# Minibinder variants against a tail specific protease domain-containing protein

The target was a tail specific protease domain-containing protein.

Target sequence: MDWTPQVETLCAQLTEHYVLPEVGAEIAEILRKRLAAGAYAGIPGDEAFAAAVTEDLQSVNGDKHLRLIHSVDEVPVDDPSDAALYKAEISLSGYGFARVERLPGNIGYIDTTMFCQPETAGDRAVAAMTLVADTDALVFDVRRNRGGSPGMVALICSYFFGLDEPTHLNSIYWRGTGHTDQSWTLPYVPGPRFGPSKPIYVLTSSLTFSGAEELAYDLQTRDRATIVGERTRGGANPGGRYYVGPHLKSAVPSGRAVNPVRGDNWEGVGVAPDIEATAEEAFGRAYGLALRHVLTLGEDGARRAVAAEAREALAAL

Starting binder: GVNFDEENPEKYTKEELEAMEMELVREWRDLVEAGLAGSAAARQAFDLYHKVYAQKYRANGMSF

Backbone model:
């Protein structure tokens, strides 16, 4: 197989778009040298080629957003992200909201798998936050969340702060324009807010990635939530998708996150938990902390039944 | 108010989209200060802001 057109296209995309131009040039040189040495010549199809090239793309600095992606369906030339396919897929996955519950002891639980654009899934976020608004503590689960829209992170986080003063959550520097976009809490959100003071426990795993890492890091660096779980995967360089061939698209990061509190990000290192636990143990650990918090709130009147629920749930852990 | 052409959103520059975002945030803040945070107007501003944001997101080439 002659992969020259695909490699040349990808090298051009790296040169034009990659957020670290010197690293991009180094990676492009590696790809060209491996092509010239015949390293890809024996590869029999697009899927195997995408895997081999992705290994080379990540060989310099380990950027996990930087990939060549094999697509079973033909990649649209005009829209390599394939917005129509994406939109269909998310509608069948609850728009990233896998579970929303009031757990025994009056603990909110929200299990997310991705952060869709608020334009598409904002009503789902509002519904989730409305259901848990009057719970005494929240377990927000990103263990299986590989990221998504910074807009959804900002919308969700707006339920967790006072909105009298806007909170600067995150920034993204974009190489192409030299512009920095800022994410802030919104001046208003629909429905009742969980509020700025009730405990939040964010569950993480080694699979937690990108926008889900941002949510965890935004809340951690502002001391708004306790992160319970594993160190996350470490991807902080957002970017677009580009056409490479009929069944090949690239992901080339053109941006870089900047945390306004620390002046850094989580690229390559991930978000360290405040309380270490395996992904499997993280829920029980956080739920126990939430239930103990509930038991500090008293047992008068309506709280009697909630306290009894919390004691029973805690004993069953 | 902000006049966003939802049928032809690609026509707007990044600067125009940013200006629309800023105006919508200002309208929101004014409604909150007037005690109208729960109003239909506040919800309309919220909905429109996110349509403008999504177009700005696409125009910046962001993909997650």

All structures were modeled, and every binding effect is a prediction rather than a measurement.

## 1. H50Y+S63G

Binder His50, in helix 2, rested against target Pro118, while loop residue Ser63 grazed target Ser81 and Arg241. Engineered into the starting design, H50Y+S63G greatly loosened predicted binding. The variant could not be placed reliably on the target, so contacts offered no explanation. The starting design remained the incumbent.

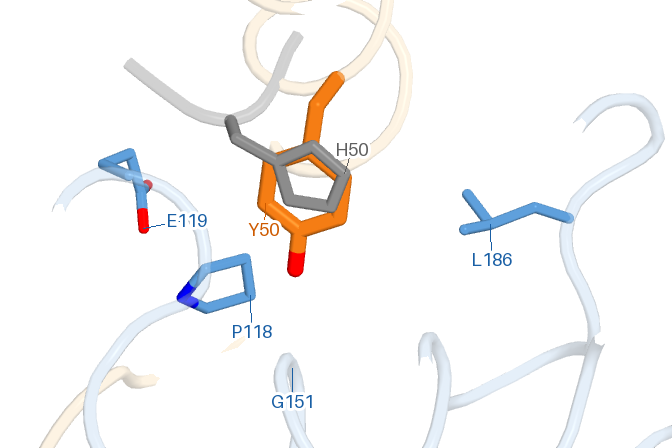
H50Y near target Pro118, Glu119, Gly151 and Leu186, with the old side chain gray, the new one orange and target residues blue. The close-ups each come from a single predicted structure, whose polar contacts are dashed; the description keeps to bonds found in a majority of the models.

## 2. V25T+A54D

Binder Val25, in helix 1, touched target Pro187, and Ala54, in helix 2, touched target Glu119. Predicted binding with V25T+A54D worsened sharply, and the pair was dropped. Thr25 kept its contact, but Asp54 put a negative charge beside Glu119, and binder Tyr53 switched its hydrogen bond from target Gly151 to Ser183. Repulsion was a likely cause, although A54D was never tested alone.

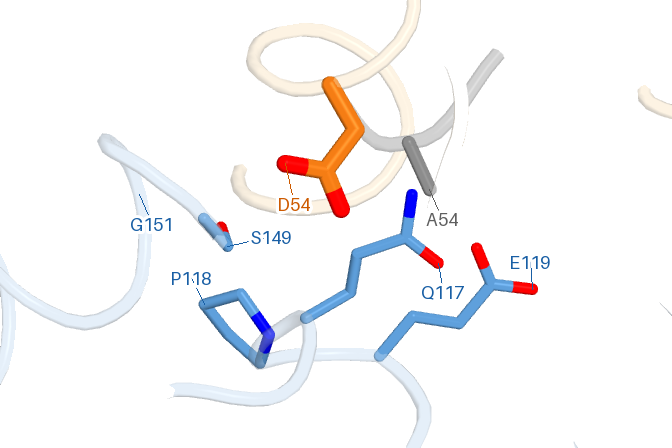
A54D with target Gln117, Pro118, Glu119, Ser149 and Gly151.

## 3. R43I+N60H

Next came R43I+N60H in helix 2, where Arg43 lay against target Pro190 and Asn60 hydrogen-bonded to target Asp181. The pair badly hurt predicted binding and was discarded. No dependable bound structure emerged, leaving the cause and each mutation's share unresolved.

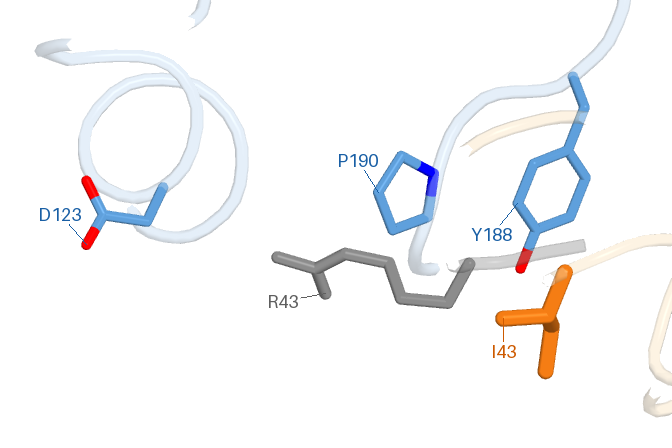
R43I with target Asp123, Tyr188 and Pro190.

## 4. E18D+Y53Q

Binder Glu18, in helix 1, sat near the like charge of target Asp181. Tyr53, in helix 2, contacted target Gly151 and hydrogen-bonded to its backbone. The E18D+Y53Q variant was predicted to bind better and became the incumbent.

Asp18 still lay near Asp181, and Gln53 only brushed target Pro118 and Gly151. Elsewhere, binder Lys56 and Met62 gained contact with target Asp181 and Pro150, respectively. Removing the bulky ring may have let neighboring residues settle closer, but neither mutation could be credited separately.

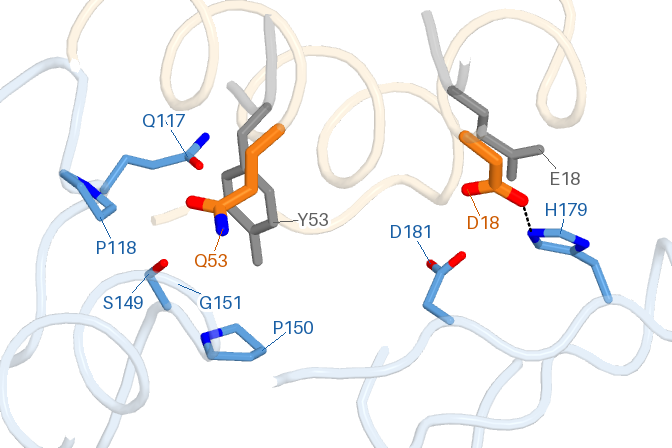
Y53Q and E18D with target Gln117, Pro118, Ser149, Pro150, Gly151, His179 and Asp181.

## 5. V25I+Q53T

In the incumbent, Val25 only just reached target Pro187, and Gln53 skimmed target Pro118 and Gly151. With V25I+Q53T installed, the design was computed to be a roughly equivalent binder and was not adopted. Ile25 sat against Pro187, while Thr53 made no lasting target contact. Binder Ala54 gained packing and a backbone hydrogen bond with target Gln117, and binder Phe64 met target Tyr86. The glutamine at position 53 therefore seemed dispensable.

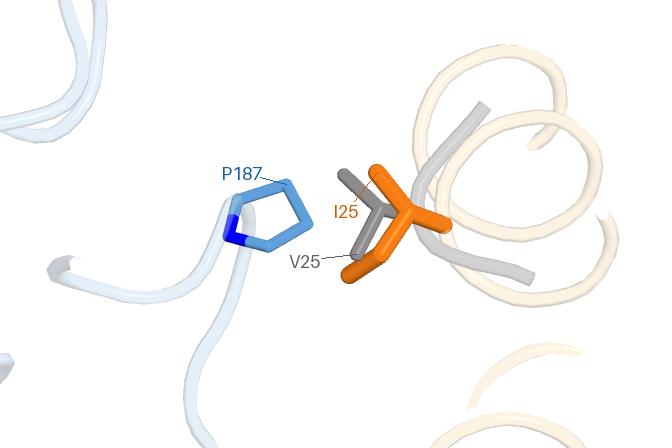
V25I with target Pro187.

## 6. Y57F

Binder Tyr57, in helix 2, leaned on target Pro150. In this binder, Y57F did not appreciably alter predicted binding, and tyrosine stayed. Phe57 covered target Pro150 and Gly151. Binder Phe64 gained contact with target Tyr86, while binder Lys56 lost contact with target Asp181. At this stage, the ring seemed sufficient without its hydroxyl.

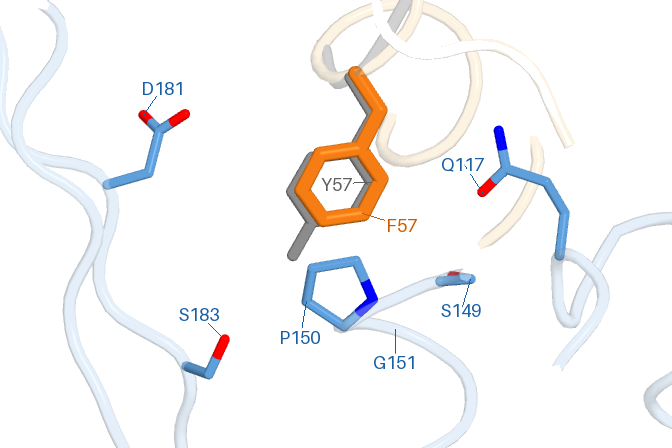
Y57F with target Gln117, Ser149, Pro150, Gly151, Asp181 and Ser183.

## 7. G61Y

Gly61, in the binder's C-terminal loop, lightly touched target Gly239, Gly240 and Arg241. Engineered into the incumbent, G61Y greatly loosened modeled binding and was rejected. Tyr61 made only glancing contact with target Trp174, Gly239 and Gly240. Binder Phe64 came away from target Ser149 and Pro150, and binder Lys51 from target Glu119. Glycine's small size or backbone freedom probably let the tail lie along the target strand in a way tyrosine could not.

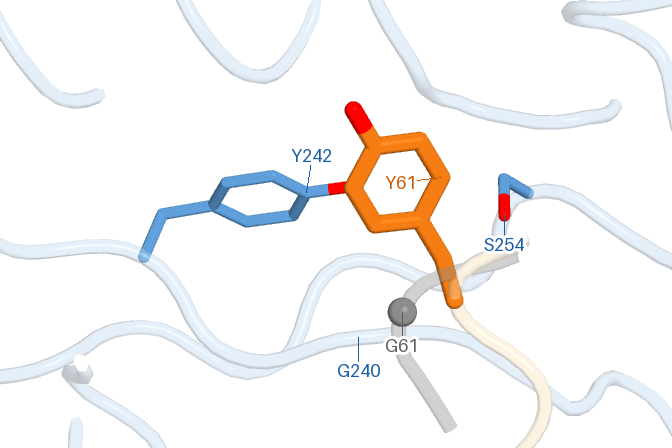
G61Y with target Gly240, Tyr242 and Ser254.

## 8. V25L+S63L

Binder Val25 and Ser63 made marginal contact with target Pro187 and Ser81, respectively. Predicted binding with V25L+S63L held about level, so the incumbent stood. Leu25 rested on Pro187, and Leu63 met target Ser81, Ala83 and Tyr86 while its backbone hydrogen-bonded to target Gln117. Binder Ala37 lost its backbone hydrogen bond to target Tyr188, which may have offset the added packing.

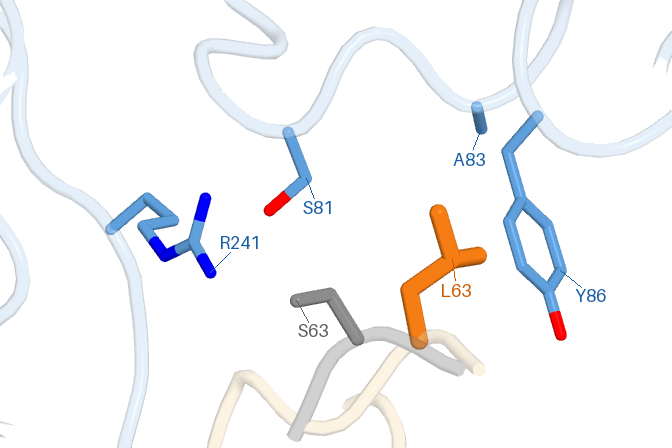
S63L with target Ser81, Ala83, Tyr86 and Arg241.

## 9. K14V

This round concerned K14V in helix 1, where Lys14 touched target His179 and formed a salt bridge with target Asp181. The mutation helped predicted binding and was carried forward.

Val14 gave up the bridge but nestled against target Thr177 and His179. Binder Tyr57 gained contact with target Gly151 and a hydrogen bond to its backbone. However, binder Arg58 lost its salt bridge to target Glu119, and binder Glu21 approached the like charge of Asp181. Compact nonpolar packing may have outweighed these costs, since salt bridges exposed to water often contribute little.

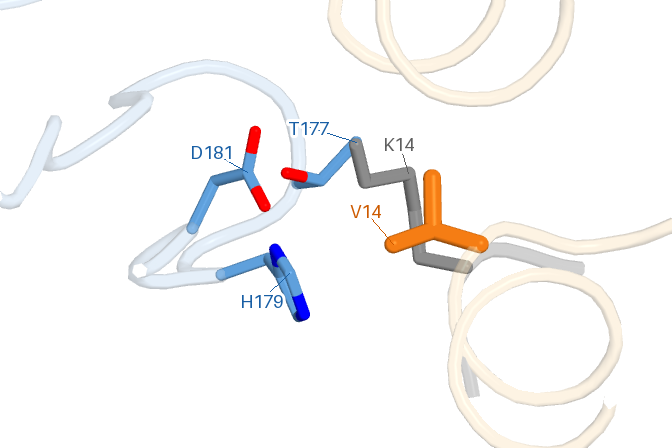
K14V with target Thr177, His179 and Asp181.

## 10. R29P+F64H

Binder Arg29, in helix 1, touched target Pro187, and the terminal Phe64 lay among target Tyr86, Gln117, Gly148, Ser149 and Pro150. The R29P+F64H variant was expected to bind worse and was set aside.

Pro29 retained its contact. His64 lay against target Ser81 and Tyr86, hydrogen-bonding to the Ser81 backbone and, through its own backbone, to Gln117. Binder Arg58 regained its salt bridge, but binder Met62 and Ser63 lost packing with target Pro238 and Gly240, respectively. Proline could have strained the helix, the more polar histidine could have displaced the tail, or both.

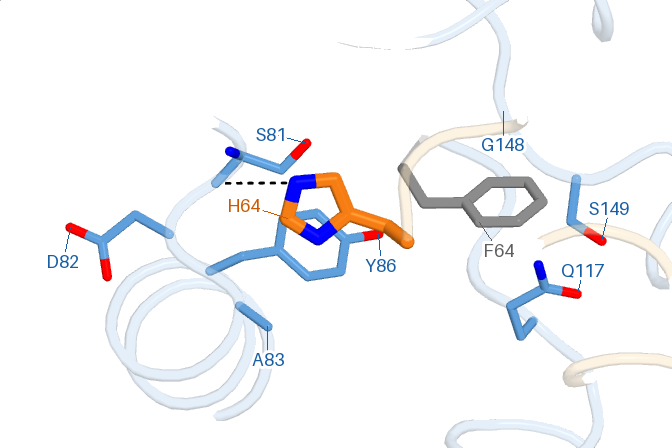
F64H with target Ser81, Asp82, Ala83, Tyr86, Gln117, Gly148 and Ser149.

## 11. F64L

Binder Phe64 still spanned target Tyr86, Gln117 and Gly148 through Pro150. With F64L installed, the design was predicted to be a comparable binder, and phenylalanine was kept. Leu64 contacted only Tyr86 and Gly148, suggesting that a smaller hydrophobic side chain sufficed.

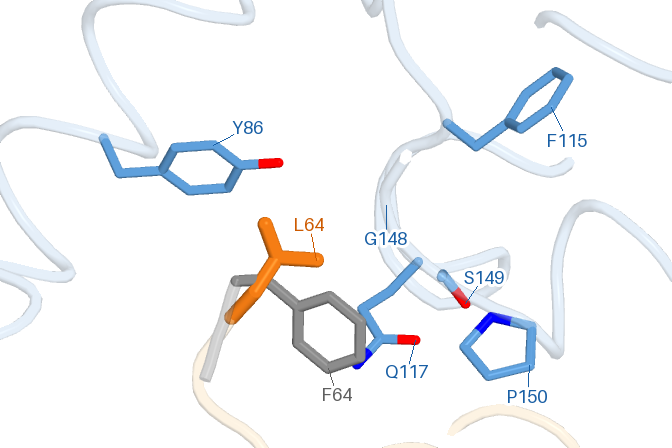
F64L with target Tyr86, Phe115, Gln117, Gly148, Ser149 and Pro150.

## 12. W28M

Binder Trp28, in helix 1, lay across target loop residues Leu186, Pro187 and Tyr188. In this binder, W28M boosted predicted binding and joined the incumbent.

Met28 touched only Tyr188, and binder Ala37 lost its backbone hydrogen bond to that residue. Binder Phe46, however, gained contact with Leu186 and Tyr188. The slimmer, more flexible methionine plausibly made room for Phe46 to reach this hydrophobic loop.

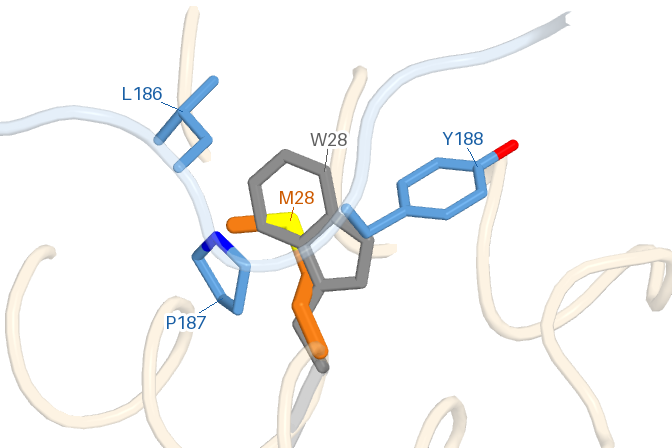
W28M with target Leu186, Pro187 and Tyr188.

## 13. V32I+A37S

Binder Val32, in helix 1, and Ala37, in the following loop, both pressed against target Tyr188. Engineered into the incumbent, V32I+A37S roughly preserved modeled binding and was not retained. Ile32 kept the contact, while Ser37 scarcely reached Tyr188. Either both changes were tolerated or their effects canceled.

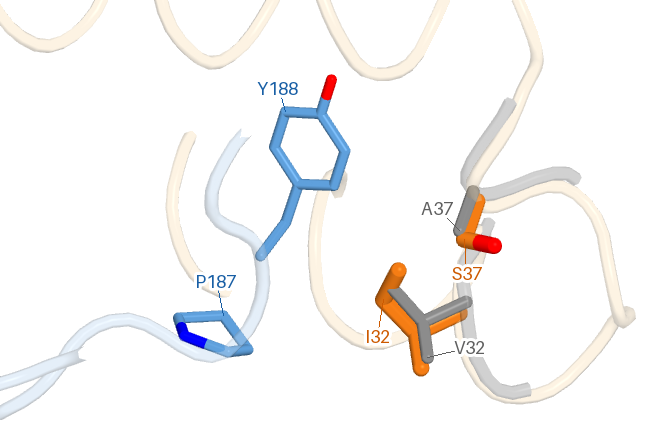
V32I and A37S with target Pro187 and Tyr188.

## 14. S63A

Binder Ser63 now lay against target Gly240 and Arg241, hydrogen-bonded to target Ser81 and the Arg241 backbone, and shared a main-chain hydrogen bond with target Gly239. Predicted binding with S63A held, and serine stayed. Ala63 kept the packing and the Gly239 bond, so the bonds it lost probably added little.

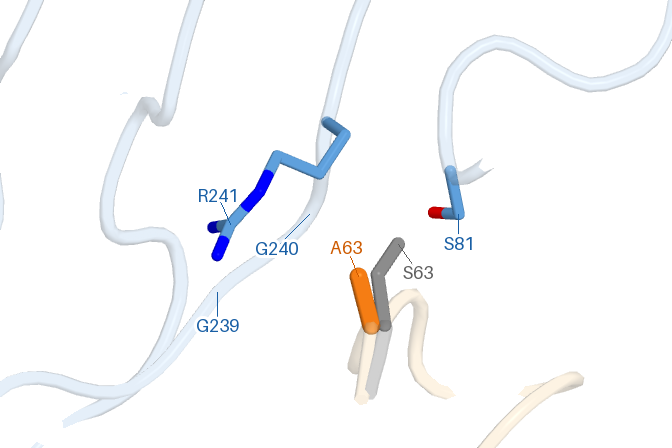
S63A with target Ser81, Gly239, Gly240 and Arg241.

## 15. E21M+S63A

E21M+S63A replaced the same strand-facing serine along with helix 1 residue Glu21, which sat near the negative charge of target Asp181. The pair left predicted binding essentially unchanged and was not adopted. Met21 found no stable target contact, Ala63 behaved as before, and binder Asp18 gained contact with target His179. Any repulsion from Glu21 appeared to cost little.

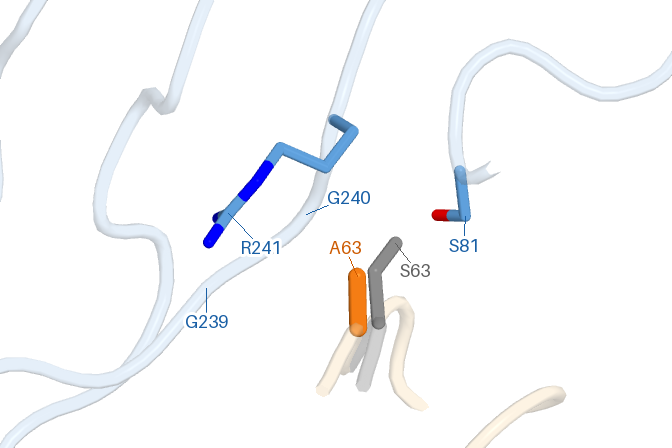
S63A beside target Ser81, Gly239, Gly240 and Arg241.

## The best design and what the predictions favor

The best design carried K14V+E18D+W28M+Y53Q and was predicted to bind far better than the start, with a confidently modeled interface.

Final binder: GVNFDEENPEKYTVEELDAMEMELVREMRDLVEAGLAGSAAARQAFDLYHKVQAQKYRANGMSF

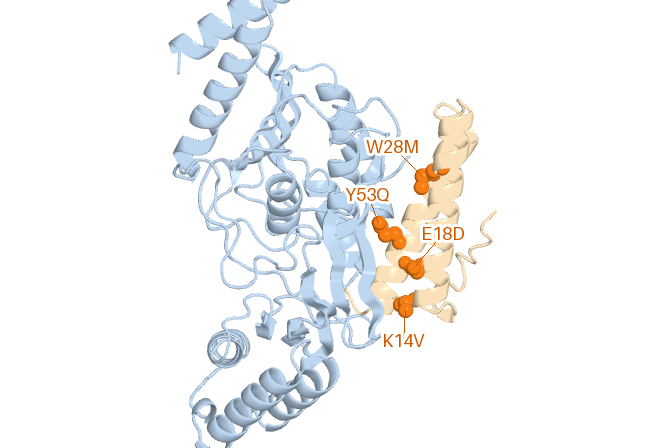
The whole final complex, with the target pale blue, the binder pale orange and side chains that differ from the start as orange spheres.

The predictions favored nonpolar coverage of the target loop from Leu186 to Pro190, supplied by binder Val25, Met28, Val32, Ala37, Ala42, Phe46 and Tyr49. Methionine outranked tryptophan at position 28, and valine outranked lysine at 14, beside target Thr177 and His179. Asp18 and Gln53 were favored as a pair.

Near target Pro150, either tyrosine or phenylalanine served at binder position 57. The tail favored glycine at 61 and formed backbone hydrogen bonds with target Gly239 and Gly240, while binder Met62 lay against target Pro150, Trp174 and Pro238. Position 63 accepted serine or alanine, and 64 phenylalanine or leucine.

The clearest thing to avoid was tyrosine at binder position 61. An acid at 54 facing target Glu119 and a proline at 29 were plausible liabilities, but were tested only alongside other mutations. The predictions also argued strongly against H50Y+S63G and R43I+N60H, without showing which member of either pair was responsible.